Interviewer: The target is a nuclear transport factor 2 family protein from Gammaproteobacteria, and the sequence may be just one domain of it. The structures here are computed, and so are the outcomes: each is a predicted shift in binding, not something measured.
Target sequence: MKPVRIIMIAALLAAAATSAADPGKTSPSRSEKAELTALVEAWIDAEVVDDREALEQILDEAFVSTFASGKTLDRTAYIDFIISQDIPPFTVTNDFMALHGDTAVVIDVSESGKTKFTWIAKRVHGQWKVLAQTFTSVQTP
Starting antibody Fv, heavy and light chains: VH: EVKLVESGGDLVKPGGSLKLSCAASGFTFSDYWMSWVRQTPDKRLEWVATISKNGGSTYYPDSVKGRFTISRDNAKNTLYLQIDSLKSEDTAIYFCARNFKPVEMDYWGQGTSVTVSS VL: DIVMTQSPATLSVTPGDRVSLSCRASQTIRIYVHWYQQKSHESPRLLIKFANRLESGIPSRFSGSGSGSDFTLSINSVEPEDVGVYYCQNVYTMPTTFGGGTKLEIK

Co-folded model of the target and the binder:
């Protein structure tokens, strides 16, 4: 009862569904926040210094990045592109961070506030790797 | 062989103006960001200006902002620094430097001396 | 502005000594420090990039280490031609700033 799951939730299953308002999603622990912050800093540093080996350790084999233009690059093409660019040192500010089991969803904001970076990481054998990234341009009203 | 040769340093009075030049050769000048760094008599180094490859962006510390103007002529392979409203604290050797990956000053010229004295 | 503090101001050594030069940033700059050597009557020469990356053409006796706010330039076995002043530079934030230098001299 598919649409009725919405209605049925209001009576009996609603208490269970309401008590599980966001099942599987957790606020990061202090340790997990520190790990994911360290990951993005290592990622930024590797991009700035053209460290291909570090990028290959940070980015999963199945990594994809989608740019604001809509262009999508796999891990190899992304790394080749990044190394071809003049990327000065930069920092980001965390806007959102949540865990869903061994999966993290993170949104960071550029120093100018003009770009948001949504990235997804997975924890594999105790190590975080980045699966995907997308860039969103922040529009002025 | 990479070469950066500064010129135009002089003895000037406070309130005066001076234009420094840096002639570049041995590399593709338009592929590099360029900077000016000065060394004061006490041997301290102070960054004073940076300019992007095409000249579209310029950067200065607050100590010189509004008085110093960095510019470049890529057709002439020449970097410039216009110094206005000179003060005694502007006395220094002025080096030009080329910037690889915008933050790596990987080659420096020999410098030109500016003395501001009344 | 980030203040870069170098110590000692002067270091007197014997050729063959292993030496370490200290640079401390007033706040974290992660890995974003460069090191320069300036010999007498010369311009600065880039030695080490991003805390620990040796610049091309620099002898392997030079190395850099550290991250965060504490950085070290090491010379494995000092040579007479290593005399000069060594500067660290913050390249993390604008304005880029230099330390006051450490003078290395032979006893």
């Amino acid at each position: 009862m598919k649409p009725v799951r919405i209605i049925m939730i209001a009576a009996l299953l609603a208490a269970a569904a309401t008590s599980a308002a966001d099942p599987g999603k957790t606020s990061p622990s202090r340790s997990e926040k520190a790990e994911l912050t360290a990951l993005v800093e290592a990622w930024i540093d590797a991009e700035v210094v053209d460290d291909r080996e570090a990028l290959e350790q940070i980015l999963d084999e199945a990594f994809v990045s989608t740019f604001a233009s809509g262009k999508t690059l796999d891990r190899t093409a992304y790394i080749d592109f990044i190394i071809s660019q003049d990327i000065p040192p930069f920092t980001v500010t965390n806007d959102f961070m949540a865990l869903h089991g061994d999966t993290a969803v993170v949104i960071d904001v550029s120093e100018s506030g003009k770009t948001k970076f949504t990235w997804i990481a997975k924890r594999v054998h105790g190590q975080w790797k980045v699966l995907a990234q997308t860039f969103t341009s922040v529009q002025t009203p | 062989e990479v070469k950066l040769v500064e010129s135009g340093g002089d003895l000037v009075k406070p309130g005066g103006s001076l234009k420094l030049s840096c002639a570049a050769s041995g590399f593709t000048f338009s592929d590099y960001w360029m900077s000016w760094v000065r060394q004061t008599p006490d041997k301290r180094l102070e960054w004073v200006a940076t300019i992007s490859k095409n000249g579209g962006s310029t950067y200065y510390p607050d100590s010189v902002k509004g008085r110093f103007t960095i510019s470049r002529d890529n057709a002439k392979n020449t970097l410039y620094l216009q110094i206005d409203s000179l003060k005694s604290e502007d006395t220094a050797i002025y080096f030009c430097a080329r910037n690889f990956k915008p933050v790596e000053m990987d080659y420096w010229g020999q410098g030109t001396s500016v003395t501001v004295s009344s | 502005d980030i203040v870069m503090t170098q110590s000692p101001a002067t270091l007197s050594v014997t050729p063959g000594d292993r030496v370490s030069l200290s640079c401390r940033a007033s706040q974290t700059i992660r890995i974003y420090v460069h090191w320069y050597q300036q010999k007498s009557h010369e311009s600065p020469r880039l030695l080490i990039k991003f805390a620990n990356r040796l610049e091309s053409g620099i002898p392997s006796r030079f190395s850099g280490s550290g991250s965060g706010s504490d950085f070290t330039l090491s010379i494995n076995s000092v040579e007479p031609e290593d005399v000069g002043v060594y500067y660290c530079q913050n390249v993390y934030t604008m304005p880029t700033t230099f330390g006051g230098g450490t003078k290395l001299e032979i006893k």
Residues are numbered sequentially along each chain. The starting design is the first incumbent, and its heavy Lys53, in CDR-H2, forms a salt bridge with target Asp86. What is heavy K53I likely to do to binding?

Designer: Likely diminish it. Heavy Ile53 has no steady contact with the target, so the salt bridge is gone with nothing in its place. The probable reason is charge: isoleucine is neutral and cannot pair with an acid. The incumbent stays as it is.

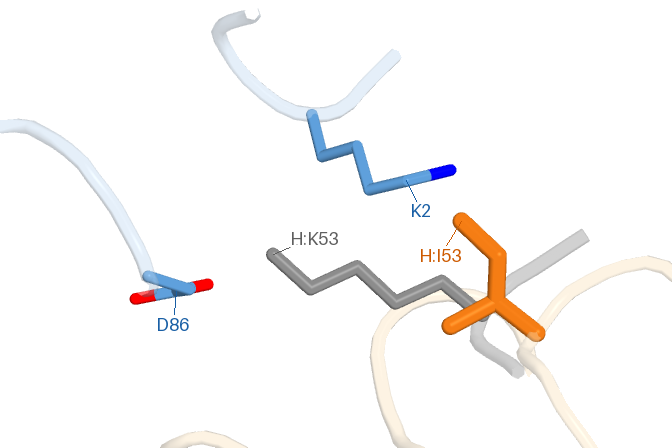
Close-up of heavy K53I, with the old side chain in gray, the new one in orange, and target residues Lys2 and Asp86 in blue. The close-ups each come from a single predicted structure, whose polar contacts are dashed; only those that persist from model to model count as bonds in the text.

Interviewer: Next, light Val91, in CDR-L3. It only grazes target Pro89. Is light V91G tolerated without loss of affinity?

Designer: No, some affinity is predicted to be lost. Light Gly91 still grazes Pro89, and the model even shows gains elsewhere: heavy Pro102 packs against target Pro88, and light Arg53 hydrogen-bonds to the backbone of Val49. The contacts therefore don't explain the loss. One inference is that glycine, having no side chain, leaves the loop too flexible. The edit is dropped.

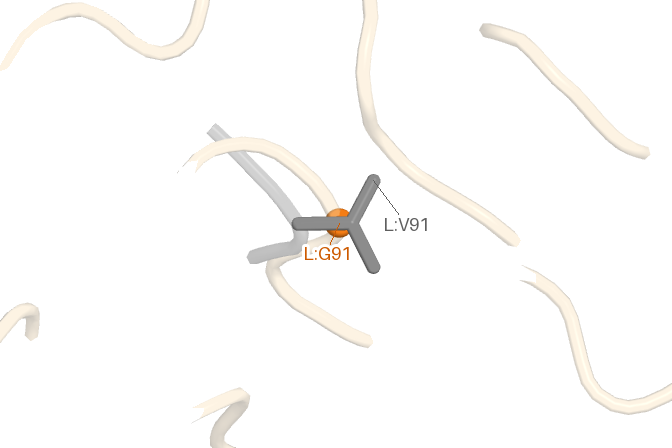
Close-up of light V91G, with no target residue near enough to be drawn.

Interviewer: Heavy Asn99 is in CDR-H3 and has no steady contact with the target. True or false: with heavy N99S, the binder no longer binds the target as well as the incumbent.

Designer: False; it is predicted to bind better. Heavy Ser99 doesn't touch the target either, but the pose shifts around it. Heavy Lys101 now hydrogen-bonds to the backbone of target Val48 and packs against Asp86 and Pro88, while heavy Lys53 gives up its salt bridge with Asp86. The new Lys101 contacts may more than repay that loss. N99S is carried forward, and this candidate becomes the incumbent.

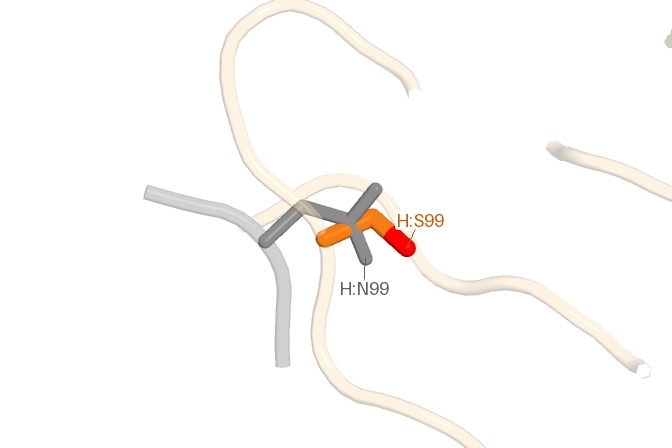
Close-up of heavy N99S, with no target residue near enough to be drawn.

Interviewer: Now three light-chain edits together: I31V + Y32R + R53T. Ile31 and Tyr32 are in CDR-L1. Ile31 packs on target Asp45, while Tyr32 hydrogen-bonds to Asp45 and packs on Asp45, Val48 and Pro89. Arg53, in CDR-L2, packs on Val49 and forms a salt bridge with Asp51. What is the expected binding outcome relative to the incumbent?

Designer: Likely impaired, and by a wide margin. Light Arg32 does form a salt bridge with Asp45 and a hydrogen bond to the backbone of Phe90, but it no longer packs on Val48 or Pro89. Val31 only brushes Asp45, and Thr53 holds nothing steadily. The pose shifts again: heavy Trp33 and Lys53 engage Asp86, while heavy Lys101 loses the contacts it had just gained. Losing Arg53's charge opposite Asp51 probably hurts, though three edits together can't be separated. The incumbent stands.

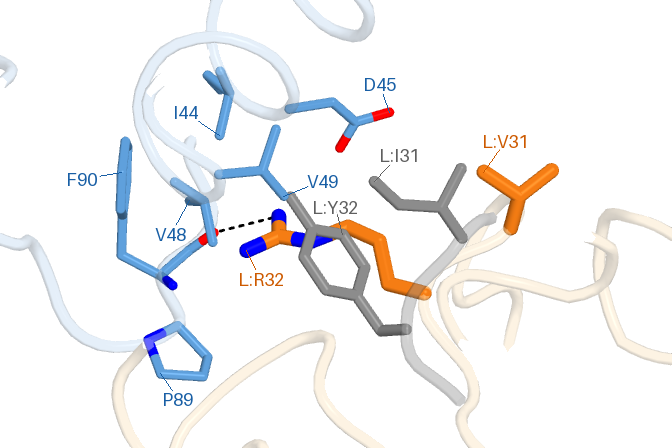
Close-up of light I31V and Y32R, with target residues Ile44, Asp45, Val48, Val49, Pro89 and Phe90.

Interviewer: The same region, with different replacements: light R30S + I31L + R53Q. Arg30, also in CDR-L1, packs on target Glu41 and forms salt bridges with Glu41 and Asp45. Ile31 still packs on Asp45, and Arg53 still packs on Val49 and pairs with Asp51. Does this candidate bind more tightly than the incumbent?

Designer: No; binding is predicted to be much weaker. The model finds no reliable placement for this candidate, so its new contacts can't be read. The likely problem is that two arginines facing acidic residues become neutral at once, though the part played by I31L is unknown. None of the three edits is kept.

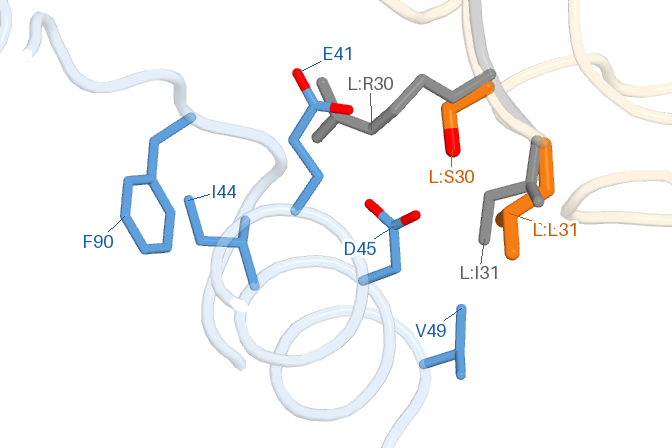
Close-up of light R30S and I31L, with the variant laid onto the earlier design's pose and target residues Glu41, Ile44, Asp45, Val49 and Phe90.

Interviewer: Next is a pair across both chains, heavy N54D + light Y92F. Heavy Asn54, in CDR-H2, has no steady contact. Light Tyr92, in CDR-L3, packs on target Thr91. What is the pair likely to do to binding?

Designer: Likely enhance it. Light Phe92 keeps the packing on Thr91, and heavy Asp54 still touches nothing steadily. Heavy Lys101 even loses its packing on Pro88, so the contacts don't account for the gain, and the pair doesn't show which edit matters. Phenylalanine does at least keep the aromatic ring that Thr91 packs against. Both edits are carried into the new incumbent.

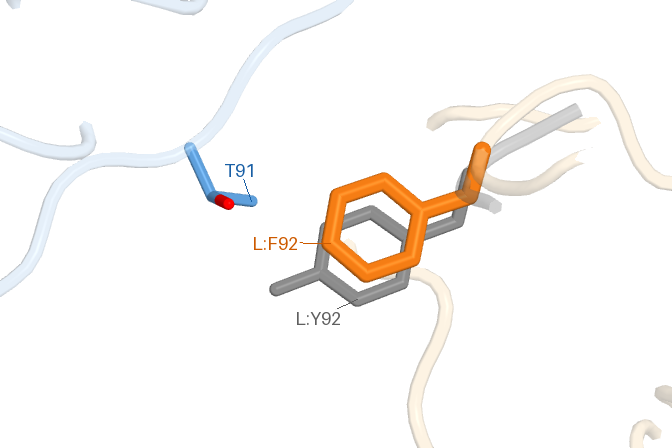
Close-up of light Y92F, with target residue Thr91.

Interviewer: Three heavy-chain edits now: W33S + P102R + E104S. Trp33, in CDR-H1, and Glu104, in CDR-H3, have no steady contact in the incumbent. Pro102, also in CDR-H3, just grazes target Pro88. Is the set tolerated without loss of affinity?

Designer: Yes, and predicted affinity even improves, by a large step. Heavy Arg102 packs on Pro88, and the backbone of heavy Lys101 gains a hydrogen bond to Asp86. Heavy Phe100 gives up its packing on Asp86, and Ser33 and Ser104 stay out of steady contact. A plausible reason is charge, since the loop gains a positive residue and sheds a negative one near an acidic surface. The three edits aren't separated, so none earns the credit alone. All three are carried forward in the new incumbent.

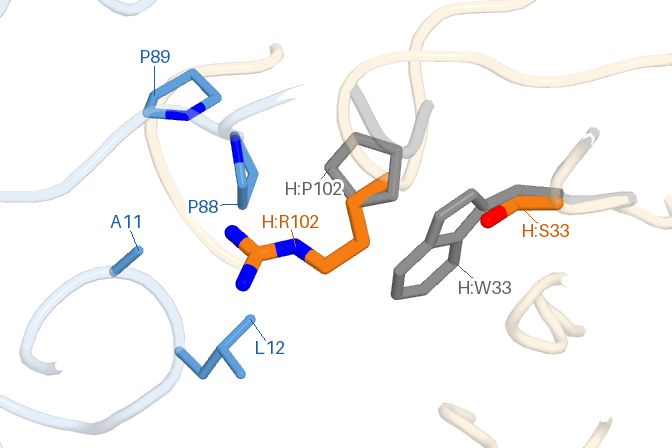
Close-up of heavy W33S and P102R, with the old binder laid onto the new pose and target residues Ala11, Leu12, Pro88 and Pro89.

Interviewer: The next candidate has heavy F100L + light Y32R + light F50Q. Heavy Phe100, in CDR-H3, grazes target Asp86. Light Tyr32 has its hydrogen bond to Asp45 and its packing on Asp45, Val48 and Pro89. Light Phe50, in CDR-L2, packs on Val48 and Val49. True or false: this candidate no longer binds the target as well as the incumbent.

Designer: True; it is predicted to bind far less well. Light Arg32 again finds a salt bridge with Asp45 and the backbone of Phe90, and light Gln50 hydrogen-bonds to the backbone of Asp45 while still packing on Val49. Heavy Leu100 grazes Asp86 as before. The pose shifts, with heavy Ser33 and Lys53 picking up hydrogen bonds to Asp86 and to the backbone of Ser84, while Lys101 trades its hydrogen bond at Val48 for packing there. The new polar contacts probably don't repay the lost aromatic packing on Val48 and Pro89. The incumbent holds.

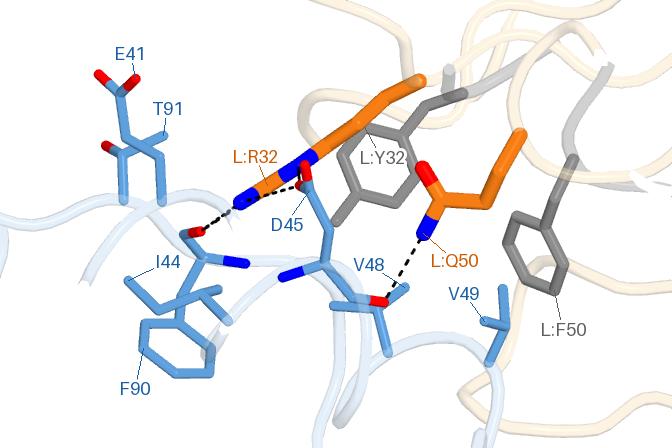
Close-up of light Y32R and F50Q, with target residues Glu41, Ile44, Asp45, Val48, Val49, Phe90 and Thr91.

Interviewer: Three light-chain edits: R30E + Y32L + F92T. Arg30 packs on target Glu41 and forms a salt bridge with Asp45, Tyr32 has the contacts just described, and Phe92 packs on Thr91. What is the expected outcome relative to the incumbent?

Designer: Likely impaired, again heavily. The model can't place this candidate reliably, so there are no new contacts to describe. The clearest suspect is R30E, which puts a negative charge where Arg30 met Glu41 and Asp45, though the other two edits each remove an aromatic ring. The incumbent is unchanged.

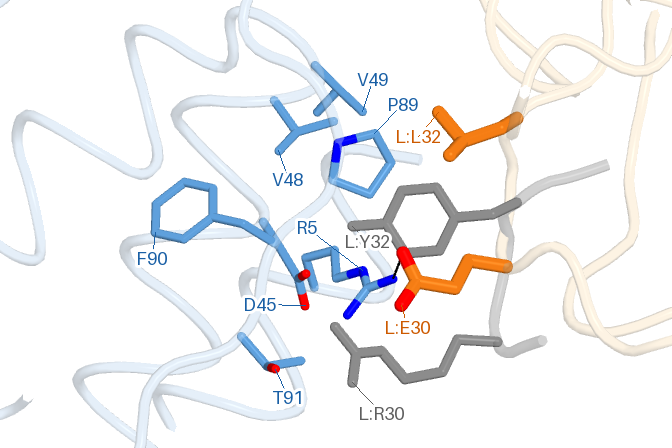
Close-up of light R30E and Y32L, with target residues Arg5, Asp45, Val48, Val49, Pro89, Phe90 and Thr91.

Interviewer: Now heavy K101N + light R30S + light F50W. Heavy Lys101 forms a salt bridge with target Asp50, hydrogen-bonds to the backbone of Val48, packs on Asp86 and Ile87, and has its own backbone hydrogen bond to Asp86. Light Arg30 and Phe50 keep the contacts already given. Does this candidate bind more tightly than the incumbent?

Designer: No; binding is predicted to be far weaker. Heavy Asn101 keeps the hydrogen bonds and adds one to the backbone of Ile87, but the salt bridge and the packing are gone. Light Ser30 only skims Asp45, while Trp50 still packs on Val48 and Val49. The likely cause is the loss of two positive charges that faced acids. The candidate is set aside.

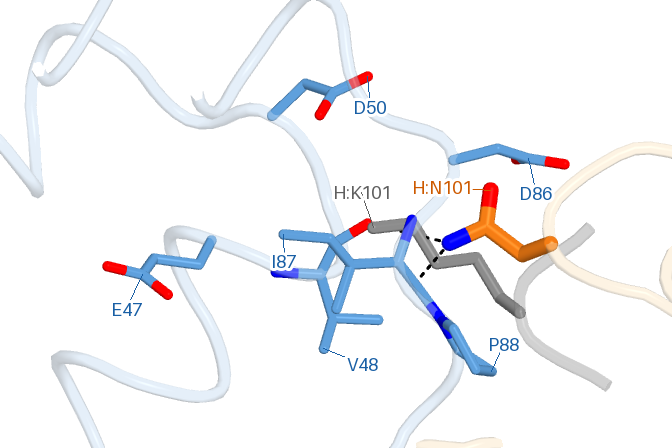
Close-up of heavy K101N, with target residues Glu47, Val48, Asp50, Asp86, Ile87 and Pro88.

Interviewer: Next, heavy R102P + light F92L. Heavy Arg102 packs on target Pro88, and light Phe92 on Thr91. What is this pair likely to do to binding?

Designer: Likely diminish it, by a lot. Light Leu92 actually packs on more of the target, namely Pro89, Phe90 and Thr91, and new hydrogen bonds reach the backbones of Ile87 and Phe90 from heavy Lys101 and light Arg30. But heavy Pro102 only grazes Pro88, and Lys101 loses its salt bridge with Asp50 along with its backbone hydrogen bond and packing at Asp86. That lost charge pairing probably outweighs the gains, though the two edits can't be told apart. Arg102 and Phe92 stay.

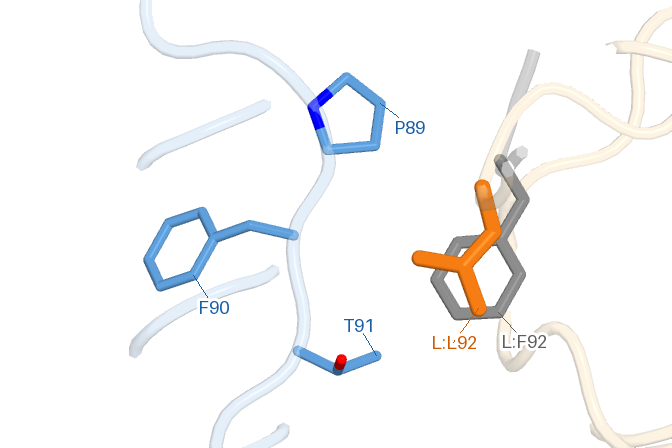
Close-up of light F92L, with target residues Pro89, Phe90 and Thr91.

Interviewer: Back to light Val91, which grazes target Pro89. Is light V91I tolerated without loss of affinity?

Designer: Yes, tolerated, with predicted affinity about unchanged. The slightly larger Ile91 now packs on Pro89, but that extra touch appears to add little. The incumbent keeps Val91.

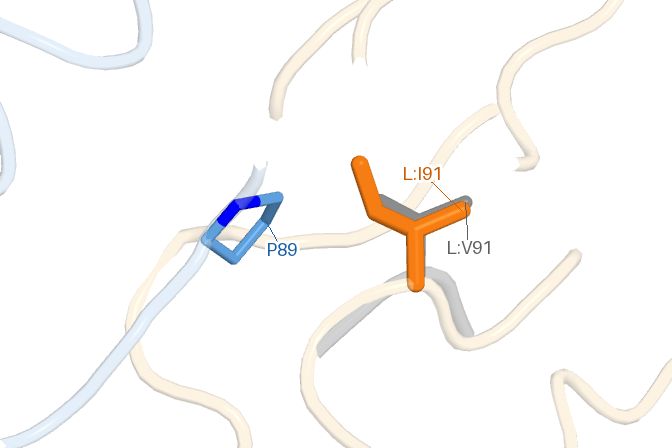
Close-up of light V91I, with target residue Pro89.

Interviewer: Heavy Tyr59, in CDR-H2, has no steady contact with the target. True or false: with heavy Y59L, the binder no longer binds as well as the incumbent.

Designer: False; it is predicted to bind about as well. Leu59 makes no steady contact either, which probably explains why little changes. Tyr59 is kept.

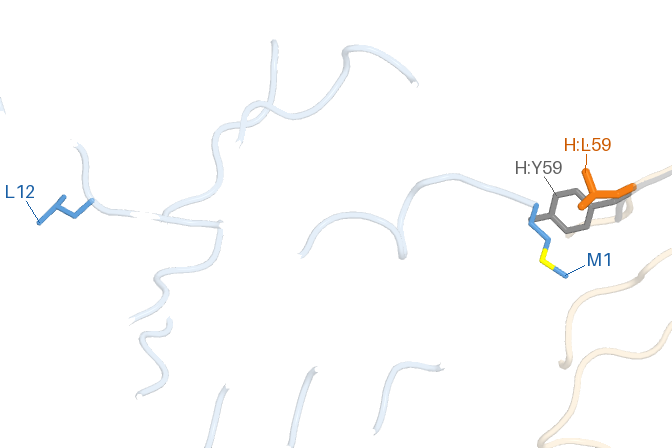
Close-up of heavy Y59L, with target residues Met1 and Leu12.

Interviewer: Then heavy K101N + light F50L + light F92Y. Lys101 has the same contacts as when K101N came up before, Phe50 packs on target Val48 and Val49, and Phe92 on Thr91. What is the expected outcome relative to the incumbent?

Designer: Likely impaired, by a wide margin. The model gives no trustworthy placement, so the new contacts stay unknown. Losing the lysine's charge opposite Asp50 is the likeliest contributor, but the three edits aren't separated. The incumbent remains.

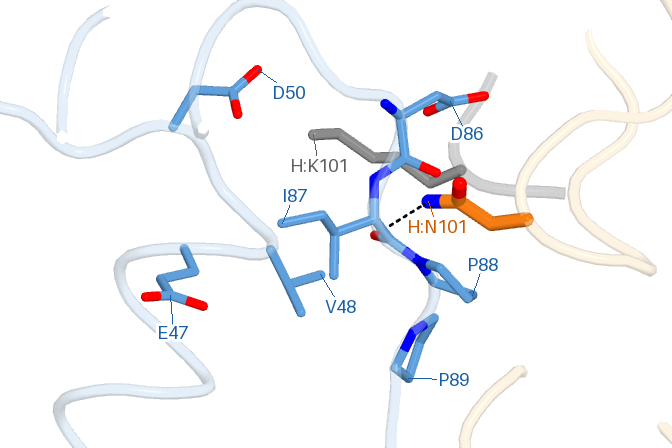
Close-up of heavy K101N, with target residues Glu47, Val48, Asp50, Asp86, Ile87, Pro88 and Pro89.

Interviewer: Which design stands at the end?

Designer: The one carrying heavy N99S, heavy N54D + light Y92F, and heavy W33S + P102R + E104S. It is predicted to bind far better than the starting design.
Final design, heavy and light chains: VH: EVKLVESGGDLVKPGGSLKLSCAASGFTFSDYSMSWVRQTPDKRLEWVATISKDGGSTYYPDSVKGRFTISRDNAKNTLYLQIDSLKSEDTAIYFCARSFKRVSMDYWGQGTSVTVSS VL: DIVMTQSPATLSVTPGDRVSLSCRASQTIRIYVHWYQQKSHESPRLLIKFANRLESGIPSRFSGSGSGSDFTLSINSVEPEDVGVYYCQNVFTMPTTFGGGTKLEIK

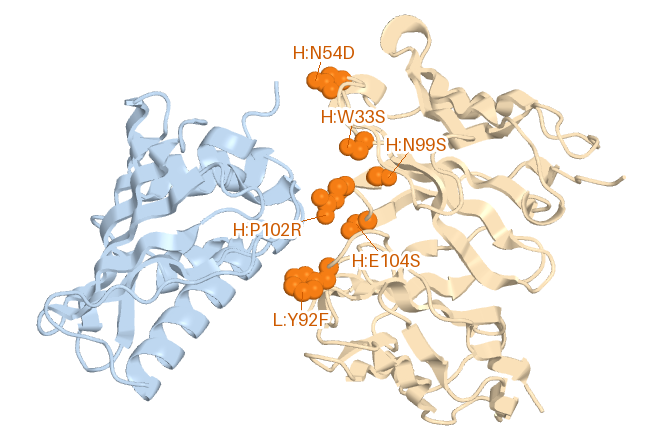
The whole final complex, with the target in pale blue, the binder in pale orange, and the side chains that differ from the start as orange spheres.

Interviewer: So what does this target want from a binder?

Designer: The predictions favor positive side chains facing its acids. Heavy Lys101 serves Asp50 and Asp86, light Arg30 serves Glu41 and Asp45, and light Arg53 serves Asp51. Every candidate that replaces one of these is predicted to be far worse, though always with other edits alongside. Heavy Lys53 mattered by itself in the starting pose, but it has no steady contact in the final one.

The predictions also favor aromatic rings on the light chain: Tyr32 over Asp45, Val48 and Pro89, Phe50 on Val48 and Val49, and Phe92 on Thr91. Arginine at 32 fares badly in both its combinations despite pairing with Asp45. At 50, even tryptophan sits in a losing set, so a ring alone may not be enough. Light Ile31 packs on Asp45, but its own weight is untested.

At heavy 102, arginine on Pro88 looks better than proline, with the same caution about combined edits. Heavy Ser99 helps by itself without touching the target. Light 91 accepts valine or isoleucine but not glycine, and heavy 59 tolerates leucine.

What to avoid, then, is neutralizing or reversing the charges that face the acids, swapping the light-chain rings for small or polar groups, and judging a candidate by its number of contacts, since several gain contacts and are still predicted to bind worse.